# Design review: a minibinder for E. coli quinone reductase

The target is quinone reductase from Escherichia coli O157:H7, and the binder is a helical protein of 92 residues.

Target sequence: MSEKLQVVTLLGSLRKGSFNGMVARTLPKIAPASMEVNALPSIADIPLYDADVQQEEGFPATVEALAEQIRQADGVVIVTPEYNYSVPGGLKNAIDWLSRLPDQPLAGKPVLIQTSSMGVIGGARCQYHLRQILVFLDAMVMNKPEFMGGVIQNKVDPQTGEVIDQGTLDHLTGQLTAFGEFIQRVKI

Starting binder: GEYARLLTTPEEQELYREMLEYGSEEEIEEVLRQFIDGDEDEDAVSPETIALMRKIFDRYKKRLVPFFKRVLTERGVFLTPSMLEQMDALAR

A model of the two together, with the target as the first chain:
Amino acid sequence: MSEKLQVVTLLGSLRKGSFNGMVARTLPKIAPASMEVNALPSIADIPLYDADVQQEEGFPATVEALAEQIRQADGVVIVTPEYNYSVPGGLKNAIDWLSRLPDQPLAGKPVLIQTSSMGVIGGARCQYHLRQILVFLDAMVMNKPEFMGGVIQNKVDPQTGEVIDQGTLDHLTGQLTAFGEFIQRVKI
Amino acid sequence: GEYARLLTTPEEQELYREMLEYGSEEEIEEVLRQFIDGDEDEDAVSPETIALMRKIFDRYKKRLVPFFKRVLTERGVFLTPSMLEQMDALAR
């Protein structure tokens, strides 16, 4: 039997009740049999990027731990809200730190982007900004299918913190299946 | 308010009048703001507003989705085929 693809989720929101947190926590349960999905550590404790801190103190242990888990993974799913039409500051900050590492872990890494929001376009503006950011990091971002989870409050059970809308689950499952194929295709 | 004024056609103005059966002008203004410009920060959005968004969307989604597409386009949002498909799915 082939070993499972190791996929990690990078969550862009910090708050416990986030809808994007609910989407991220759903992914392990719906992943295809060929894939294992595990959450990366929270980005909440990563200090603001400061080149003087990097030069004088090196990389925070939290950044190094995050980077090692990304390096070991076959792919990364970034699950993030859209704040102010764009990428949340905490997520961008984590990416800024990661980009400074020698042999930085996103170079050549398969990446899938997922956004959700209470609005009708489901964080799509964030995705375009994030794609531009990931060009600089030389990531291998899968283009299709896209997931923009609009009106997400209608698609989750607030008591369980899980996605329950079957159309949404089918979309996410199809995206993860395509991502597994994408990972295999971009390997040499 | 700012969002209510975006309902400009006779059909949209009728929709607005119908929505006012569910809440005050201020409440409907917030509902429209969240659908057009909302992000994940629902801690700033009361449970009452979320419940009203659900009622309004469930009742009016087939008329609201075309209105939202028009407003987003007028604001310069480029609606790709994938975004349009996913918005249309919301109205099913």

The site consists largely of target loops. M118, V120, I121 and V151 form a nonpolar patch, bordered by the E82 to Y85 loop, R125, the E146 to M148 stretch, Q153 and N154, with R15 and F19 nearby.

Every gain, loss and tie described here is a computational estimate, as is every structure. Each mutant is compared with the reference, the best design so far, and its mutations are kept only if it improves on it. Mutated residues are always the binder's.

## The acidic loop and the nonpolar patch

The first mutant combines D39->R, R75->H and T80->W. D39 grazes the target around E82 and S117, T80 brushes target Y128 and E146, and R75 has no lasting partner. Set against the starting reference, its predicted binding is indistinguishable. W80 meets target A124 as binder M83 loses it, which may be an even trade.

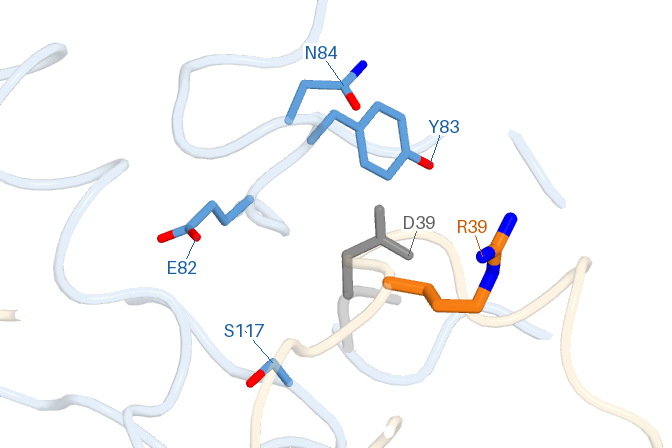
D39->R near target E82, Y83, N84 and S117, with the old side chain gray, the new one orange and target residues blue. Throughout, dashed lines are the polar contacts of just the one model drawn; the discussion ignores those that don't recur across predictions.

Next come A44->D, F57->W and M87->I. A44 makes no regular contact, F57 rests against target V151, and M87 against target V120. Checked in silico, the set looks like a wash. D44 forms a salt bridge with target R15 and W57 spans target V120 and V151. However, binder D43 loses its own bridge and I87 hardly reaches the target, so the effects may cancel.

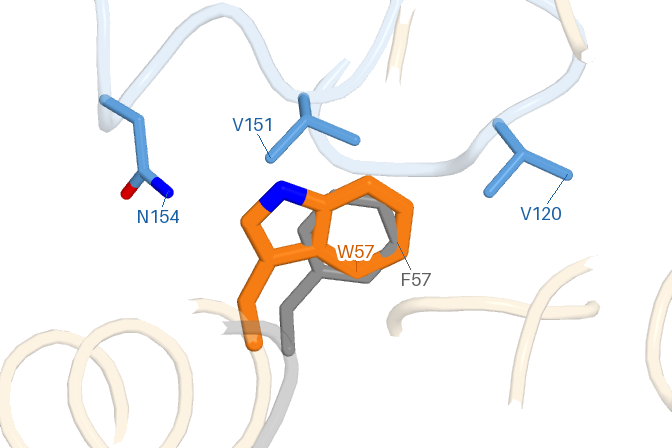
F57->W with target V120, V151 and N154.

F57->W, in helix 3, is then paired with Q34->V, in helix 2. F57 touches target V151, while Q34 only skims target M118 and G119. Put simply, the pair is predicted to make the binder stick more tightly, and this mutant becomes the reference. V34 settles against target M118, and W57 again covers target V120 and V151. Fuller burial of the patch is the likely reason, though neither mutation is tested alone.

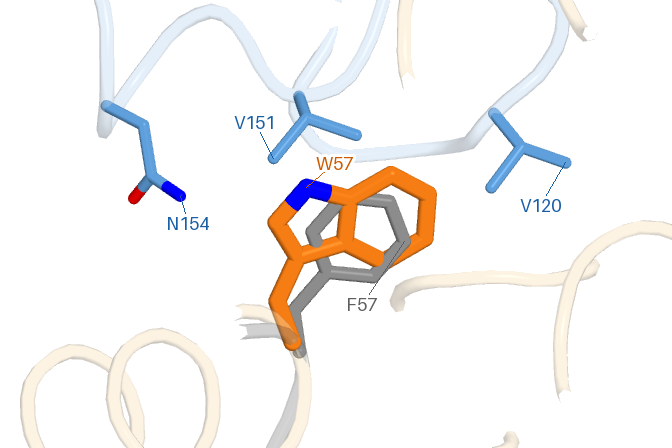
F57->W beside target V120, V151 and N154.

## The periphery and the loop facing target R15

L7->F alters a loop residue with no stable hold on the target. The affinity prediction shows no departure from the reference. F7 also stays out of the interface, which probably explains the tie.

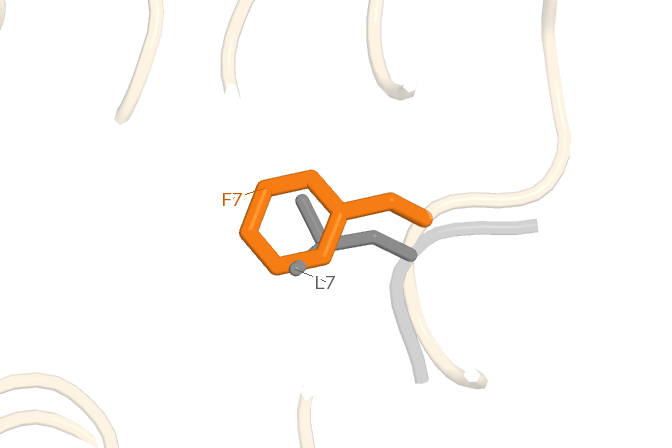
L7->F, with no target residue near enough to draw.

The reversion V34->Q comes with E40->Q and E42->D. V34 touches target M118, and E40 target Y83 and N84. E42 bridges to target R15 and lies against target F19 and M118. With all three in the sequence, affinity is expected to be unchanged. Q34 loosens from the patch, Q40 hydrogen bonds to target E82 and N84, and D42 keeps the bridge. Either the valine matters little or the new loop bonds offset its loss.

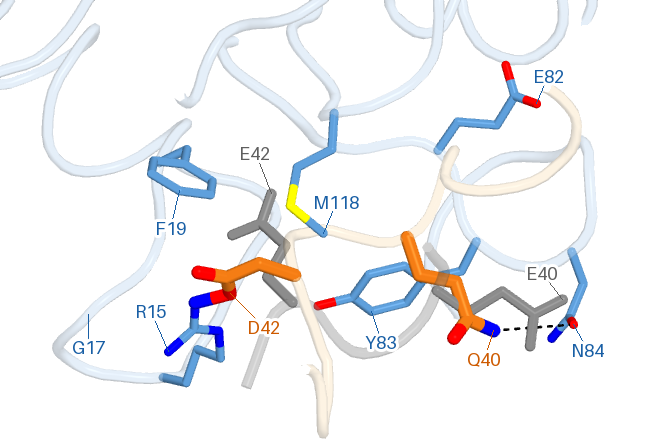
E42->D and E40->Q with target R15, F19, E82, Y83 and N84.

R59->K changes a helix 3 residue that has no consistent target partner. Compared with the reference, modelled binding is about equal. That fits a swap that preserves charge and leaves K59 just as uninvolved.

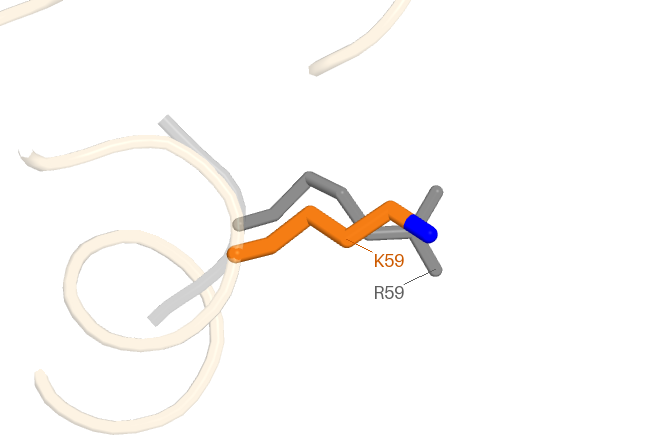
R59->K, with no target residue in drawing range.

Another mutant carries V34->D, E42->H and M83->W. V34 contacts target M118, E42 pairs with target R15, and M83 sits among target I121, A124 and M148. In silico, this looks like a downgrade. D34 and H42 make only glancing contacts, while W83 keeps its neighbors and bonds to the backbone of target I121. A charge beside the nonpolar patch or excess bulk at position 83 could be responsible.

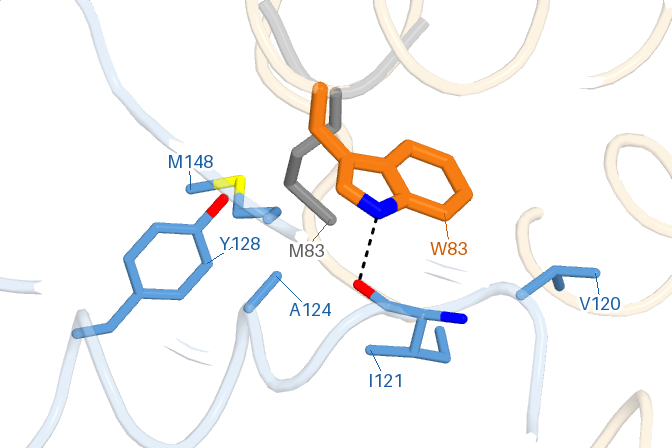
M83->W among target V120, I121, A124, Y128 and M148.

E42->D alone shortens the side chain that reaches target R15, F19 and M118. The binder is predicted to stick just as before. D42 holds none of those contacts, and binder D43 also lets go of target R15, while the backbone of binder E40 picks it up. The loop seems able to rearrange, making these salt bridges dispensable.

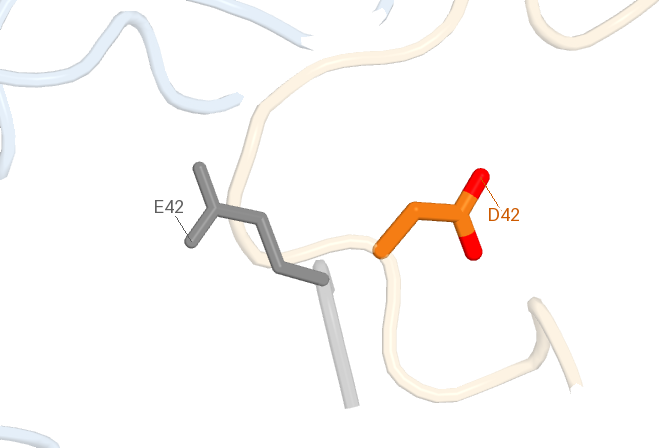
E42->D, with the old binder laid onto the new pose and no target residue close enough to draw.

## Helix 4 and the target backbone

D41->W and Q86->M replace two polar residues. D41 forms a salt bridge with target R15. Q86 hydrogen bonds to the backbone of target E146 and M148 and leans on target H171. Computed affinity declines from the reference. W41 lies against target Y83, and M86 retains only target H171. Methionine cannot reproduce an amide's hydrogen bonds, a plausible cause, although the loop mutation may contribute.

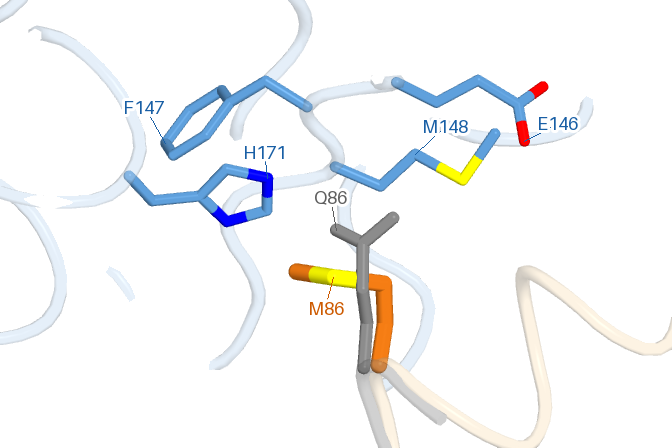
Q86->M with target E146, F147, M148 and H171.

M83->F and Q86->L both fall in helix 4, where M83 contacts target I121, A124 and M148 and Q86 holds the target backbone. Once they are in place, affinity is predicted to be lower. F83 keeps the same partners, but L86 makes only faint contact. The missing backbone bonds are again a suspect, though the ring at position 83 cannot be cleared.

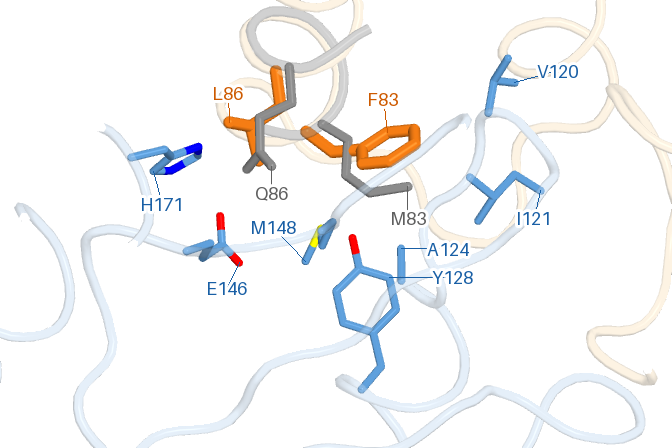
M83->F and Q86->L with target I121, A124, E146, M148 and H171.

## The polar rim along helices 2, 3 and 4

D37->K, R54->Y and M83->Y arrive together. D37 hydrogen bonds to target Y85, R54 to the backbone of target Q153, and M83 nestles by target I121. Set against the reference, modelled binding is inferior. Both bonds disappear, although K37 reaches target R125 through its own backbone and Y83 bonds to the backbone of target V120 and I121. A lysine near that arginine may be unfavorable, but no single mutation can be blamed.

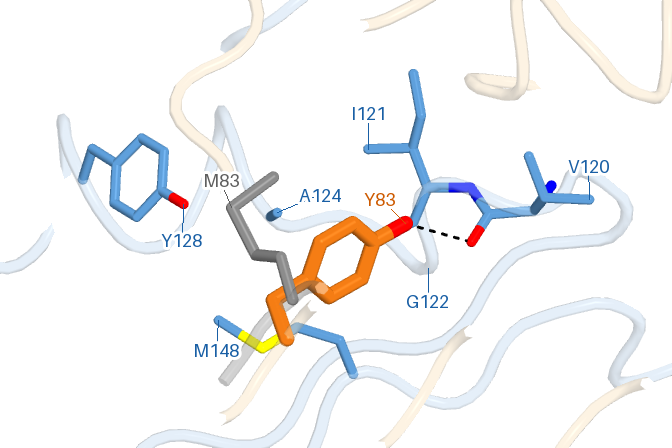
M83->Y with target V120, I121, A124 and M148.

D37->F, E42->R and R54->L replace residues that bond to target Y85, R15 and Q153, respectively. The computational check points to a downgrade. F37 and L54 lie against target Y85 and N154 without hydrogen bonding, and R42 turns to target N84. The combined loss of polar contacts may be the cost, perhaps compounded by a charge reversal near target R15.

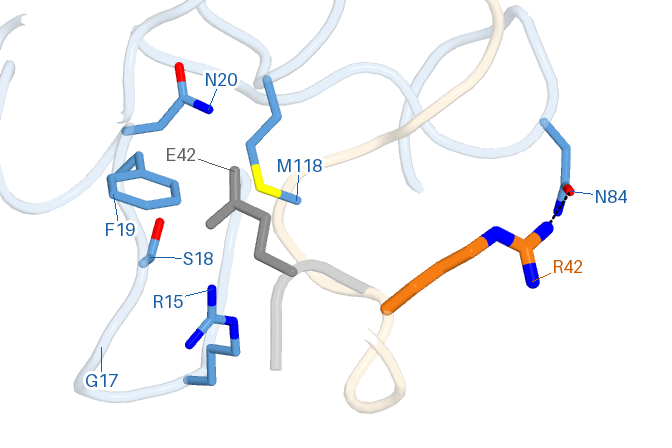
E42->R with target R15, F19, N20, N84 and M118.

I36->M changes a helix 2 residue that just brushes target R125. In the model, the binder sticks about as tightly as before. M36 finds no regular partner, suggesting that this position contributes little.

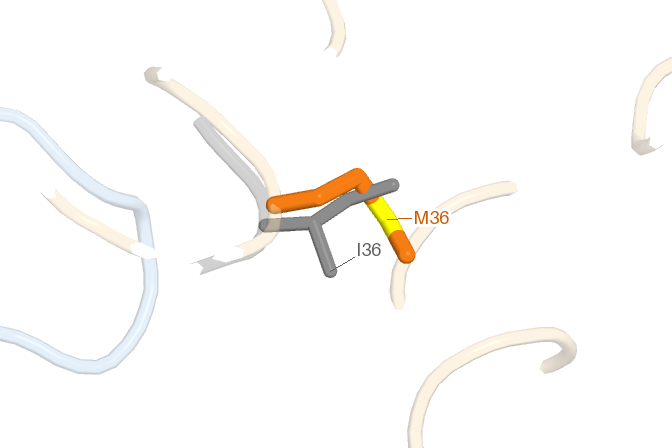
I36->M, with no target residue close enough to show.

Q86->F, on its own, replaces the amide bonded to the backbone of target E146 and M148. Predicted affinity falls far below the reference. F86 lies against target F147, M148 and H171 but makes neither hydrogen bond, and the binder's acidic loop also shifts. Methionine, leucine and phenylalanine all lack the amide and all appear in poorer designs, so nonpolar contact seems no substitute for those bonds.

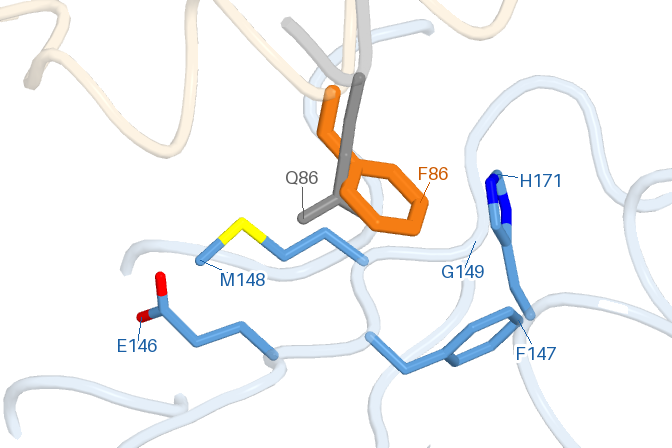
Q86->F with target E146, F147, M148 and H171.

D37->W, L72->I and S82->N follow. D37 bonds to target Y85, L72 skims target V120 and I121, and S82 bonds to target E146. With these mutations in, expected affinity is unchanged. W37 and I72 both reach target I121, possibly making up for the lost tyrosine bond, and N82 preserves the bond to target E146.

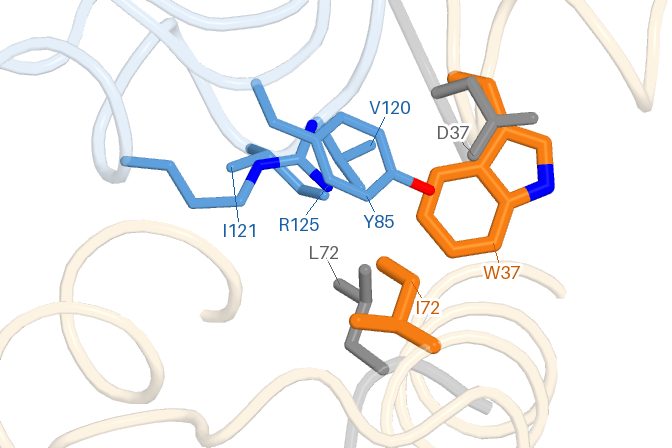
D37->W and L72->I with target Y85, V120, I121 and R125.

Q13->R is combined with D37->E and R54->M. Q13, in helix 1, has no settled contact, D37 bonds to target Y85, and R54 to the backbone of target Q153. Against the reference, computed binding is superior, and all three mutations are carried forward. E37 keeps the tyrosine bond and adds one from its backbone to target R125. M54 lies along target Q153 and N154, binder D58 gains a bond to target N154, and R13 remains uninvolved.

The longer acid and the flexible methionine may fit this rim better, but their effects are not separated. The hydrogen bond made by R54 appears to be expendable.

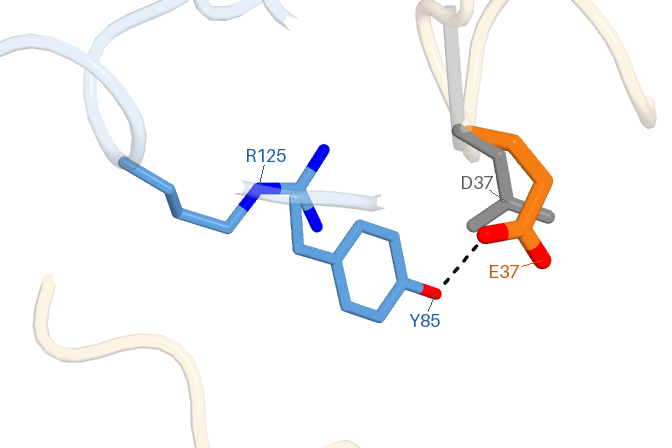
D37->E with target Y85 and R125.

## The loop after helix 2

G38->T and E40->V are tried with S82->K in helix 4. G38 grazes target S117 to G119, E40 now bonds to target F19 and N20, and S82 to target E146. Checked in silico, this looks like a large downgrade. T38 reaches target G119 and R125, but V40 disengages and K82 loses the serine's bond. Binder F35 and W57 also slip off target V120. Replacing glycine may restrict the loop and disturb the central contacts, though any of the three could be at fault.

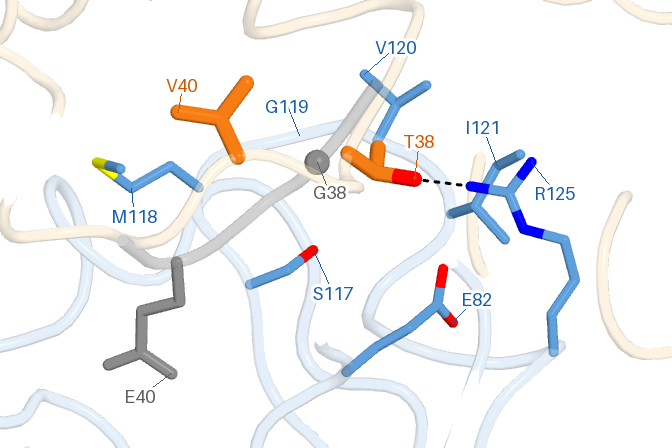
G38->T and E40->V with target E82, S117, M118, G119 and R125.

E40->Q alone removes the charge from the residue bonded to target F19 and N20. Put simply, it is predicted to make the binder stick slightly more tightly, and it joins the reference. Q40 rests against target Y83 and bonds to the backbone of target N84, while binder D39 bonds to the backbone of target M118. An amide may sit more easily near target E82 while still hydrogen bonding, which valine's side chain cannot do. The same mutation was earlier part of a tie, so its small benefit may depend on context.

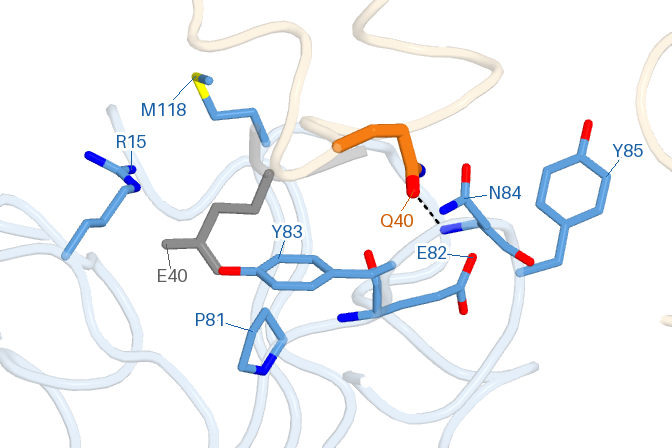
E40->Q with target E82, Y83, N84, Y85 and M118.

## The whole interface

The best design carries Q13->R, Q34->V, D37->E, E40->Q, R54->M and F57->W. It is predicted to bind far better than the start, and its interface is modelled with confidence.

Final binder: GEYARLLTTPEERELYREMLEYGSEEEIEEVLRVFIEGDQDEDAVSPETIALMMKIWDRYKKRLVPFFKRVLTERGVFLTPSMLEQMDALAR

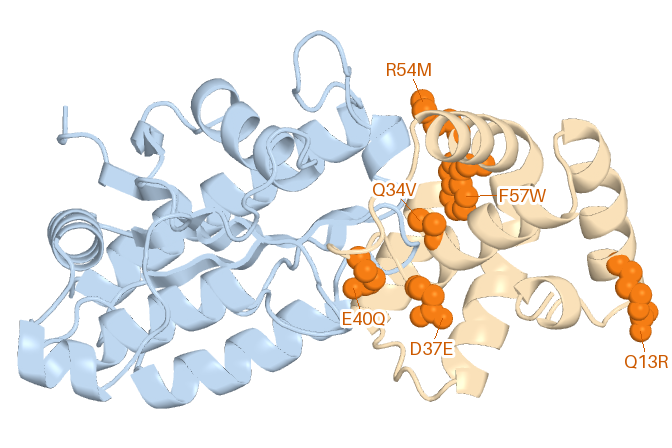
The final complex, with the target pale blue, the binder pale orange and side chains that differ from the start as orange spheres.

The predictions favor broad nonpolar coverage of the central patch. Binder V34, V45, I50 and M53 surround target M118, while binder F35, W57, F68, M87 and L90 gather around target V120. Binder M83 covers target I121, A124 and M148.

Around that core, the clearest preference is for glutamine at binder position 86, bonded to the target backbone. With less certainty, the predictions favor a small hydrogen bonding residue at 82, glutamate at 37 facing target Y85, methionine at 54 and a neutral amide at 40. Salt bridges to target R15 appear optional.

Above all, they argue against a nonpolar residue at binder position 86. Aromatics at 83 or 54, an acid at 34, lysine at 37 or 82, arginine or histidine at 42 and replacement of G38 also deserve caution, although each is seen only alongside other mutations.